User: A tryptophan sits on one of this bacterial DUF695 domain-containing protein's strands, at the site where a minibinder docks. What surrounds it?

Target: ILKSSEISRLDKITRSHTDADEFVSLEGETNEGLPLLATLNRTLLTWDQKASHPWMMLIEISYDGQYSNGMPASTDYELLNLIEDALLQELKDVDGYLNIGRETGNHLRTIYFACKKFRKPSKVIDQVIEKYKGNFEIEVSLFKDKFWRALSKFTG

Starting binder: MLNVEFFGTSPKGEKGTAEAEVSADELIEIKEKADKLGITFLIKVRNGPLAKDTHEDLLKFIEEMQ

Predicted structure:
Amino acid sequence: ILKSSEISRLDKITRSHTDADEFVSLEGETNEGLPLLATLNRTLLTWDQKASHPWMMLIEISYDGQYSNGMPASTDYELLNLIEDALLQELKDVDGYLNIGRETGNHLRTIYFACKKFRKPSKVIDQVIEKYKGNFEIEVSLFKDKFWRALSKFTG
Amino acid sequence: MLNVEFFGTSPKGEKGTAEAEVSADELIEIKEKADKLGITFLIKVRNGPLAKDTHEDLLKFIEEMQ
């Protein structure tokens, strides 16, 4: 669980043309002491219209972190970023698909989306799993979460 | 085709789990049936061995939950 006292730095603030998006980096540890890194859209975490995007999608990508203290090696890091880029190409905020952020550590990357609709995320999941199944074990969770309780660990 | 695990909680709070191989369009049908019956659910989709059951089996499971 990440706390304010566990944040060692704040990252670059990214702004959209129509919204003031503010991204922050968080650092933390698992209960076993392995590092965790998160990059989150702080504007969305404090947003008061969360119920308009009630479908939470978690994309969990398992990578081999055995030689990097649970973090990805550089080649896996690049592939993980390509997956996120591919998701962002298909799931645009103007179309109702908000990328809340990601967290990385303990052999796992989790990418968080809050969605207005269920249909397009289902199609995008099929494409991503098929394309990258030779590189990573990918598990995607879809569930209704109109208060975004799945993200509460980042807002504490 | 998607390898799907459905985790449901009935309106009474009873929990159940089922697996099926479904298309993306069939997944929409599953979501709509669960919503109609007031079943709270989580859907997990993964790469891996194909589930034996079909979307029809999953729809029957959901109907039997309520």
């Amino acid at each position: 669980i990440l706390k304010s006292s566990e944040i060692s730095r704040l990252d670059k603030i990214t702004r959209s043309h129509t919204d003031a998006d503010e991204f922050v980096s968080l650092e933390g540890e698992t209960n076993e002491g392995l590092p965790l890194l998160a990059t989150l859209n702080r504007t969305l975490l404090t947003w008061d219209q969360k119920a308009s995007h009630p479908w939470m999608m978690l994309i969990e990508i398992s990578y081999d972190g055995q030689y990097s203290n649970g973090m990805p090696a550089s080649t896996d890091y690049e592939l993980l970023n390509l997956i996120e880029d591919a998701l962002l190409q298909e799931l645009k905020d103007v179309d109702g698909y908000l990328n809340i952020g990601r967290e990385t550590g303990n052999h796992l990357r989790t990418i968080y989306f809050a969605c207005k609709k269920f249909r397009k995320p289902s199609k995008v999941i099929d494409q991503v799993i098929e394309k990258y199944k030779g590189n990573f074990e990918i598990e995607v969770s879809l569930f209704k979460d109109k208060f975004w309780r799945a993200l509460s660990k980042f807002t504490g | 085709m998607l390898n799907v695990e459905f985790f449901g909680t009935s309106p009474k709070g009873e929990k159940g789990t089922a697996e099926a191989e479904v298309s993306a369009d069939e997944l929409i049908e599953i979501k709509e049936k669960a919503d109609k019956l007031g079943i709270t659910f989580l859907i997990k989709v993964r790469n891996g061995p194909l589930a034996k059951d079909t979307h029809e089996d999953l729809l029957k499971f959901i109907e039997e939950m309520q």

Advisor: The target's Trp55 lies near an exposed strand, Ile138 to Lys144, and a helical stretch, Phe118 to Lys133. The binder pairs its third strand with the former and lays its first helix against the latter. All structures and binding changes here are computed predictions, not measurements. Each step edits the template, the best binder so far.

User: What do K44G and R46L do to the starting binder?

Advisor: Lys44 and Arg46, on its third strand, both touch target Glu139, with Lys44 forming a salt bridge. The variant is predicted to bind far worse, and no reliable pose emerges. Losing both positive charges beside that acid is a plausible cause, and glycine may also loosen the strand.

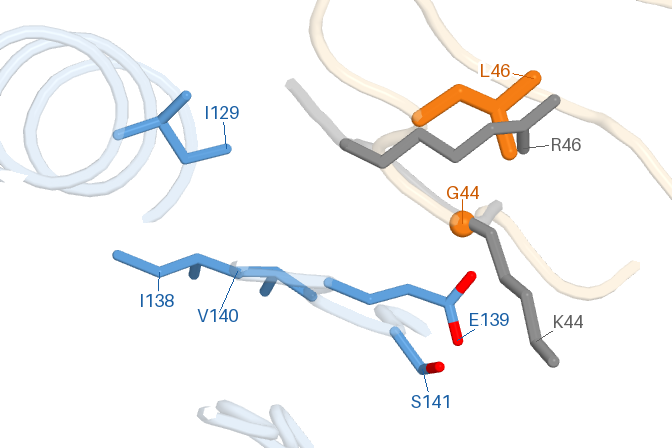
K44G and R46L near target Glu139, overlaid on the earlier pose, with old side chains gray, new ones orange and target residues blue. Throughout, dashed lines are the polar contacts of just the one model drawn; the discussion ignores those that don't recur across predictions.

User: How about L2H with L27F?

Advisor: Leu2, on the binder's first strand, rests against target Asp126, and Leu27, in its first helix, against target Phe118. This pair is strongly disfavored by the calculation. The placement becomes uncertain, so I can only suggest that rings fit poorly where one or both leucines sit.

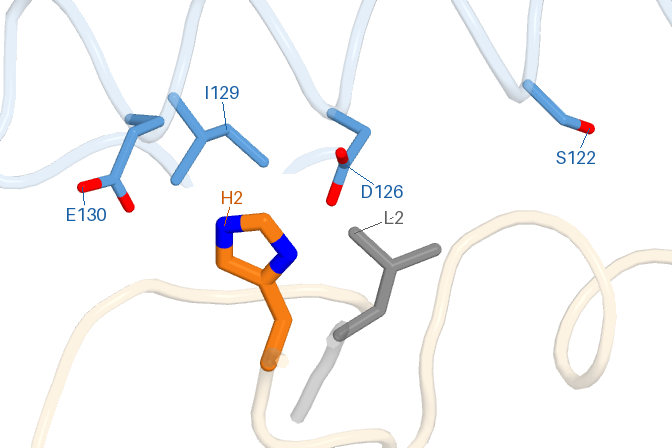
L2H near target Asp126 and Ile129.

User: And L27Y with N47W?

Advisor: Leu27 meets target Phe118, while the binder's loop residue Asn47 hydrogen-bonds to the backbone of target Phe136 and Ile138. The edits are predicted to weaken binding greatly, leaving no dependable pose. Tryptophan cannot reproduce a small amide's hydrogen bonding, and either ring might crowd the interface.

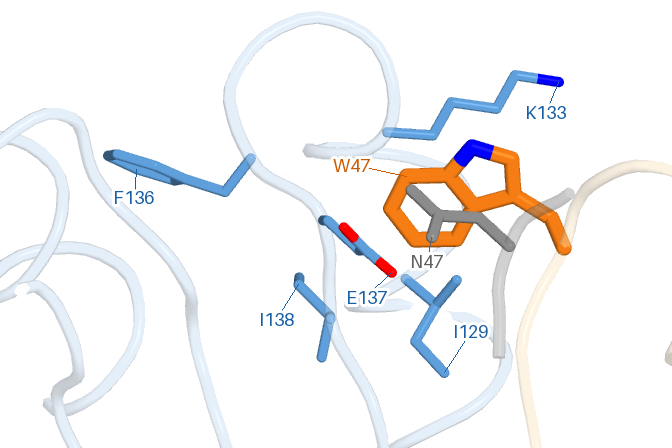
N47W near target Lys133, Phe136 and Ile138.

User: What happens with I28R and D35L?

Advisor: Both are in the binder's first helix, where Ile28 lies against target Arg119 and Asp35 only grazes target Trp55. The variant comes out far behind in the prediction, without a settled pose. One arginine facing another may repel it, though the effect of Leu35 cannot be separated out.

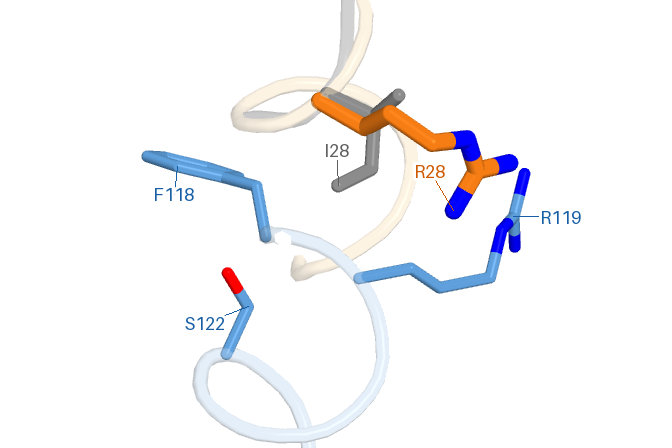
I28R near target Phe118 and Arg119, overlaid on the earlier pose.

User: What about L27I and R46A?

Advisor: The binder's Leu27 touches target Phe118, and its Arg46 touches target Glu139. Together the edits are predicted to impair binding severely, and the docking is unreliable. Isoleucine branches close to the backbone and suits helices less than leucine, while alanine gives up arginine's reach. Either could matter.

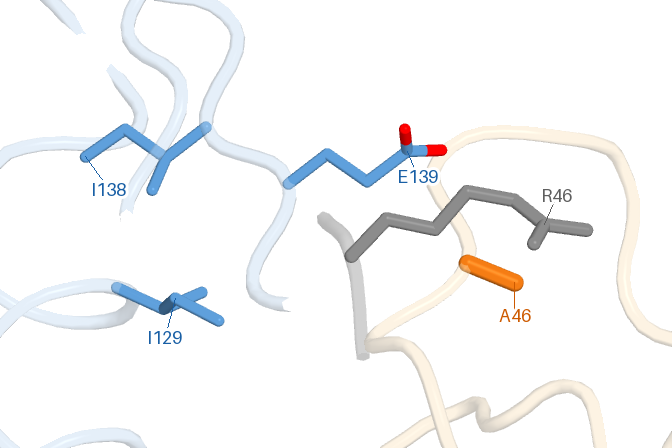
R46A near target Glu139, overlaid on the earlier pose.

User: Suppose L27F is paired with K44A.

Advisor: That alters the Leu27 contact with target Phe118 and the Lys44 salt bridge to target Glu139. This binder is predicted to bind much worse, with no trustworthy pose. Each edit resembles one in an earlier unfavorable pair, so both the ring and the lost charge are suspects.

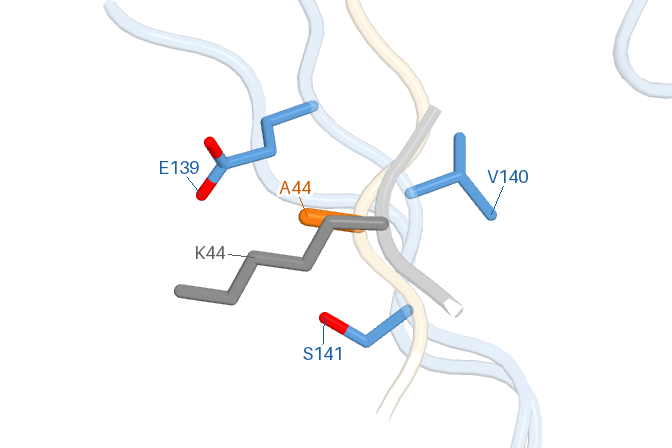
K44A near target Glu139 and Ser141, overlaid on the earlier pose.

User: What do I28D and K44I give?

Advisor: In the template, Ile28 leans on target Arg119 and Lys44 pairs with target Glu139. The combination is heavily disfavored by the calculation. Asp28 still touches Arg119 and hydrogen-bonds to target Ser122, and Ile44 touches Glu139 without a salt bridge. The binder's Lys31 trades target Trp55 for Ser122 and Leu142, and its Leu27 leaves target Phe118. The new contacts apparently cannot repay the lost charge pairing and aromatic packing.

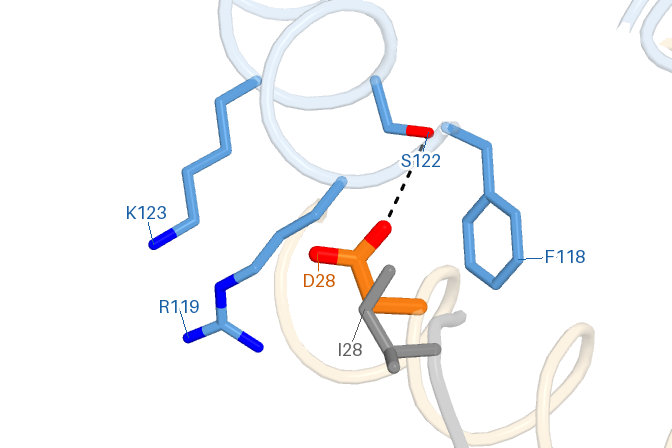
I28D near target Arg119 and Ser122.

User: How do G48N and Q66H fare?

Advisor: Gly48 is in the loop after the binder's third strand and Gln66 ends the chain; neither keeps any steady contact with the target. The variant is predicted to bind better and becomes the template. The new residues make no lasting contact either, so the interface offers no explanation.

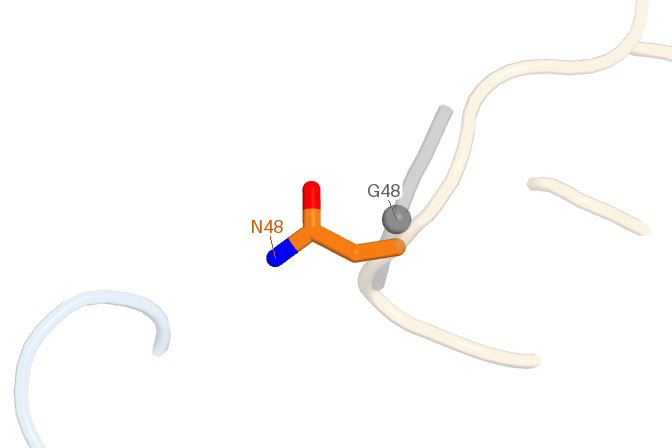
G48N, with no target residue close enough to draw.

User: With those carried forward, what about K44E and R46P?

Advisor: Lys44 and Arg46 both form salt bridges to target Glu139 in this template. The edits are predicted to weaken binding sharply, and no clear pose results. Glutamate probably repels Glu139, while proline lacks a backbone NH and tends to distort strands.

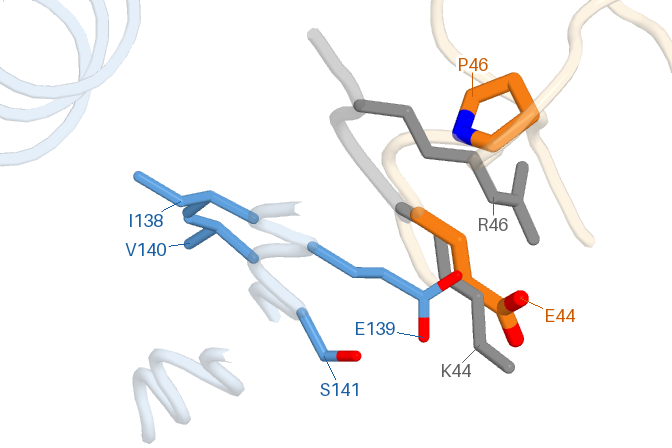
K44E and R46P near target Glu139 and Val140, overlaid on the earlier pose.

User: And E32D with H55K?

Advisor: Glu32, in the binder's first helix, just brushes target Arg119. His55, in its second helix, stays clear of the target. This pair comes out behind in the prediction. Asp32 still brushes Arg119 and Lys55 finds no partner. The binder's Ala24 and Leu27 reach target Ser122, while its Ile43 loses target Phe118. That shift might be costly, but the edited residues' own contacts explain little.

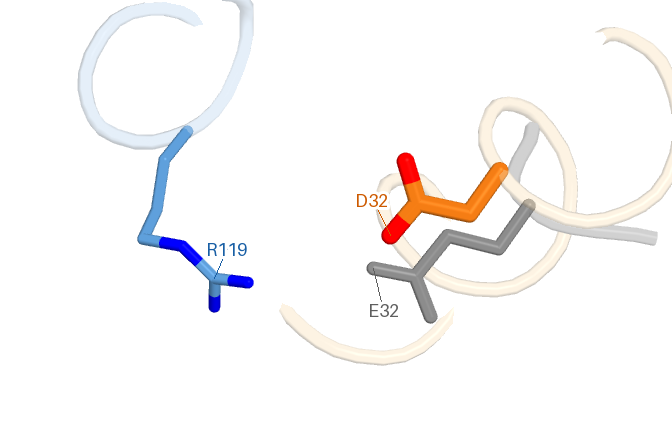
E32D near target Arg119.

User: What follows from A24Y and N47A?

Advisor: Ala24, in the binder's first helix, nestles against target Lys123 and Asp126. Asn47 touches target Ile129 and hydrogen-bonds to the backbone of Phe136 and Ile138. The design is predicted to bind far worse, with its position unresolved. Tyrosine may be too large for alanine's space, and Ala47 has no side-chain hydrogen bonds to offer.

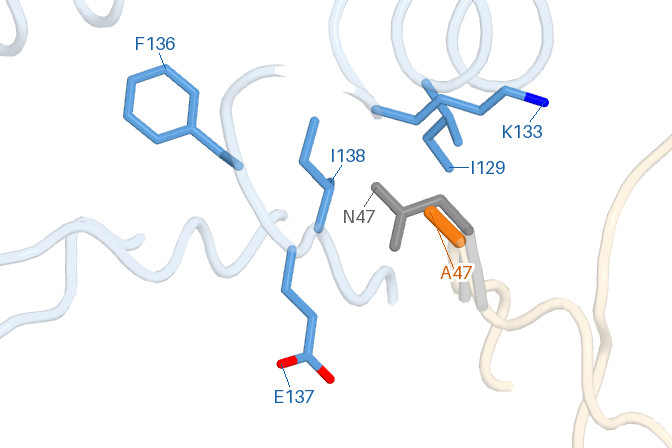
N47A near target Ile129, Phe136 and Ile138.

User: How does L2Y do with R46H?

Advisor: Leu2 contacts target Asp126, and Arg46 has its salt bridge to target Glu139. The calculation strongly disfavors the pair and yields no convincing pose. Both rings tried at binder position 2 accompany large predicted losses, which hints at crowding, though the shorter, mostly neutral His46 could contribute.

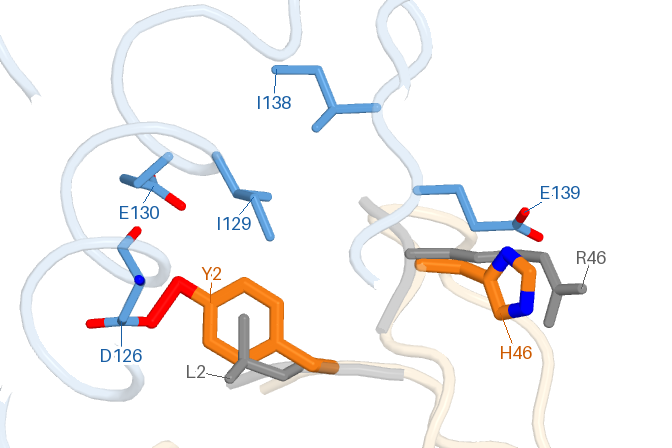
L2Y and R46H near target Asp126 and Glu139.

User: What about K31I and H55F?

Advisor: Lys31, in the binder's first helix, lies against target Trp55 and Phe118, while the binder's His55 has no regular partner on the target. These edits are predicted to strengthen binding, giving a new template. Ile31 keeps both aromatic contacts and adds target Leu142; Phe55 stays off the interface.

Elsewhere, the binder's Ile28 gains target Ser122 and Lys123, and its Glu32 gains Phe118. Its Leu27 and Ile43 lose Phe118, and its Asn47 loses a backbone hydrogen bond to target Ile138. A nonpolar side chain plausibly suits this hydrophobic patch better than lysine, but Phe55 may help indirectly, so neither edit earns sole credit.

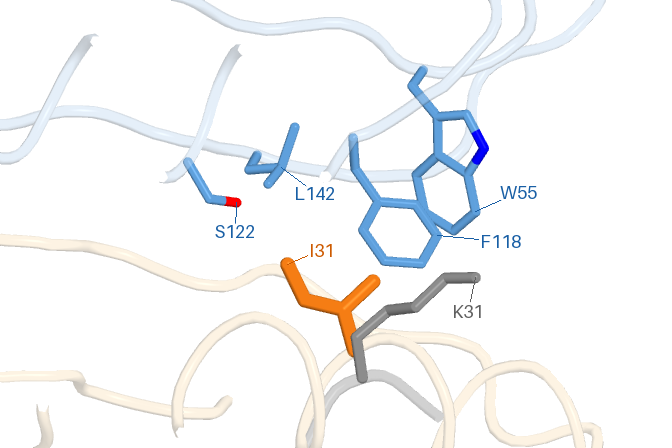
K31I near target Trp55, Phe118 and Leu142.

User: From that template, what do L42I and R46F do?

Advisor: Leu42, on the binder's third strand, touches target Ser141 and Phe143, and Arg46 pairs with target Glu139. Predicted binding is about the same, so the template stays. Ile42 keeps only Phe143, and Phe46 lies against Glu139 without a salt bridge. The binder's Val45 gains target Ile129, and its Asn47 gains Glu137 and regains the Ile138 backbone bond. Arginine thus seems dispensable here, perhaps because Lys44 remains and the new packing compensates.

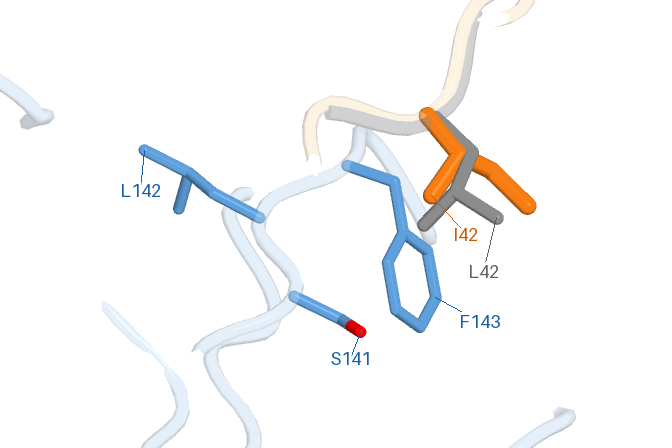
L42I near target Ser141 and Phe143.

User: And L42I with S23T?

Advisor: Leu42 again starts against target Ser141 and Phe143, while the binder's loop residue Ser23 makes no steady contact. The prediction is essentially level, and neither edit is kept. Thr23 remains off the target and Ile42 holds Phe143, suggesting that either aliphatic side chain serves at binder position 42.

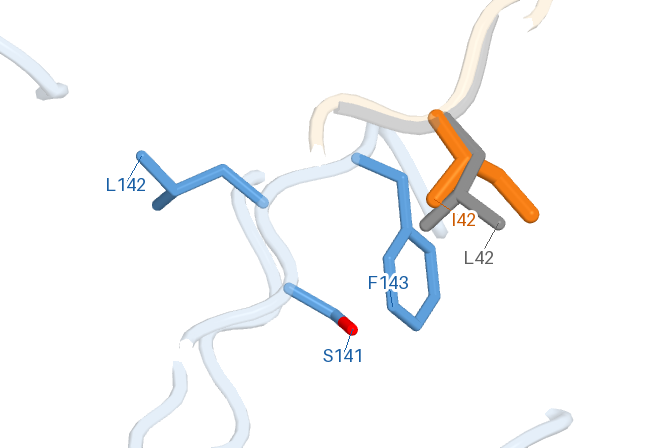
L42I beside target Ser141, Leu142 and Phe143.

User: What happens with E32Q and F41K?

Advisor: Glu32 now touches target Phe118 and forms a salt bridge with Arg119. Phe41, on the binder's third strand, sits against target Trp55. The edits are predicted to impair binding. Gln32 retains Phe118 but loses the bridge, and Lys41 leaves Trp55, only skimming target Phe143. Either loss could be responsible, and added contacts from the binder's Leu27 and Asn47 apparently fall short of compensating.

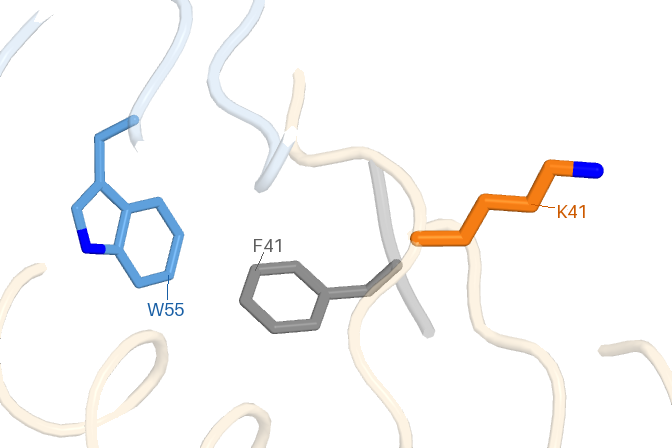
F41K near target Trp55.

User: How about E19D and M65L?

Advisor: Glu19, on the binder's second strand, and Met65, in its second helix, both lack steady target contacts. Predicted binding hardly moves, and the template stands. The replacements also stay off the target and keep similar chemistry, which probably explains the indifference.

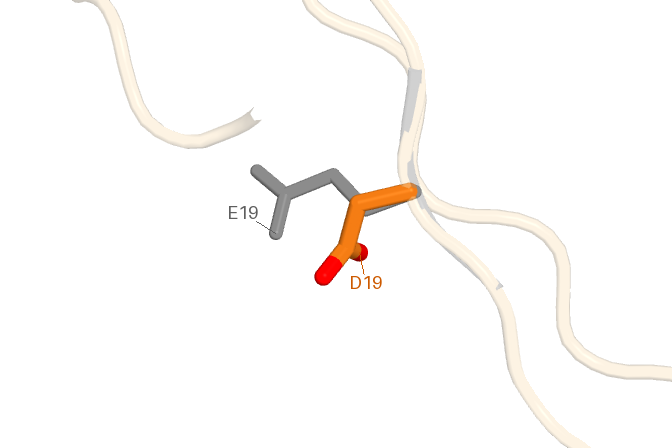
E19D, with no target residue near enough to draw.

User: What do D35P and R46L do?

Advisor: In this template Asp35 touches target Trp55 and forms a salt bridge with target Lys144, while Arg46 pairs with target Glu139. The variant is predicted to bind worse. Pro35 loses both contacts, and Leu46 merely touches Glu139. The binder's Ile28 loses target Phe118 and its Leu42 loses Ser141, although its Val45 and Asn47 gain contacts. Since Phe46 is tolerated earlier, proline disturbing the helix is a reasonable suspect, though unproven.

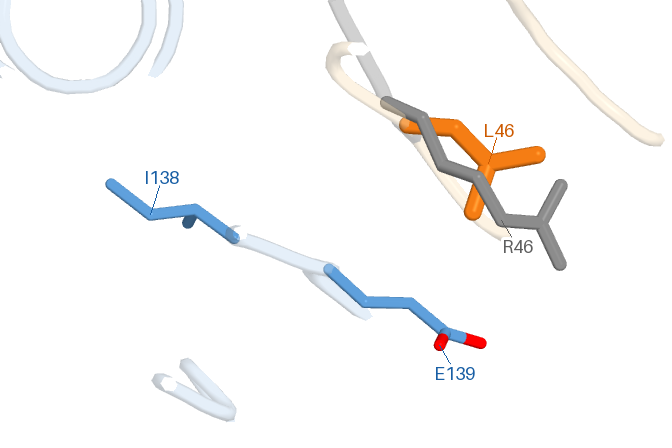
R46L near target Ile138 and Glu139.

User: And D35T with I43M?

Advisor: Asp35 meets target Trp55 and Lys144, and Ile43, on the binder's third strand, shares a backbone hydrogen bond with target Leu142. The calculation finds little difference, so the template is retained. Thr35 loses the salt bridge and scarcely reaches Trp55, and the binder's Leu42 loses target Ser141. Met43 keeps the backbone bond and adds packing against Leu142. Either the bridge matters little or that packing offsets it.

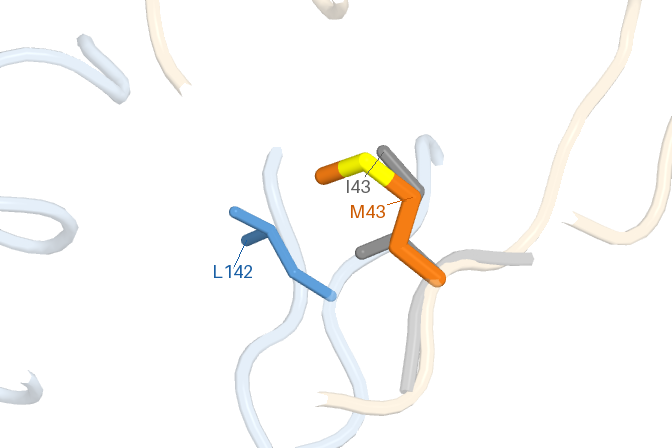
I43M near target Leu142.

User: Which design is best overall?

Advisor: The one carrying K31I, G48N, H55F and Q66H, which is predicted to bind far better than the start, with a confidently modelled interface. Only Ile31 among the new residues steadily touches the target.

Final binder: MLNVEFFGTSPKGEKGTAEAEVSADELIEIIEKADKLGITFLIKVRNNPLAKDTFEDLLKFIEEMH

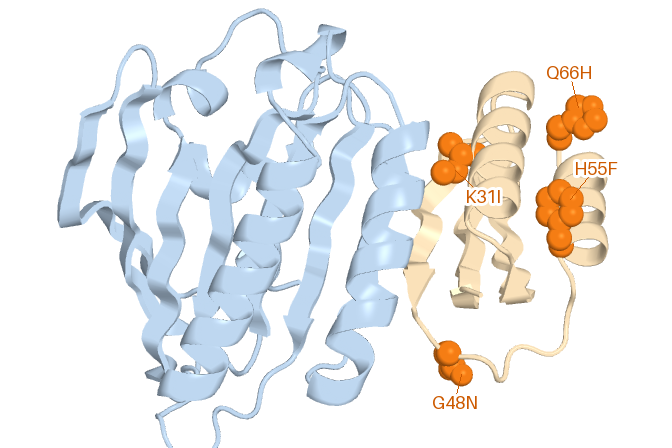
The final complex, with the target pale blue, the binder pale orange and side chains that differ from the start as orange spheres.

User: So what does this target want from a binder?

Advisor: The predictions favor a strand paired along the target's exposed edge, with binder positions 43 and 45 hydrogen-bonding to the backbone of target Leu142 and Val140. Beside it they favor hydrophobic cover for target Trp55, Phe118 and Leu142, supplied by the binder's Ile28, Ile31 and Phe41. Leucine or isoleucine at binder position 42 suits target Phe143.

Around that core, the favored designs keep complementary charges: binder Lys44 against target Glu139, Glu32 against Arg119, and Asp25, never edited, against Lys123. The salt bridges from binder positions 35 and 46 appear more negotiable. A small residue at binder position 24 and asparagine at 47 look worth keeping.

Because edits come in pairs, the cautions are inferences. The predictions argue against rings at binder positions 2, 24 and 27, charges at 28 or 41, proline in the contacting helix or strand, and giving up the positive charge at 44.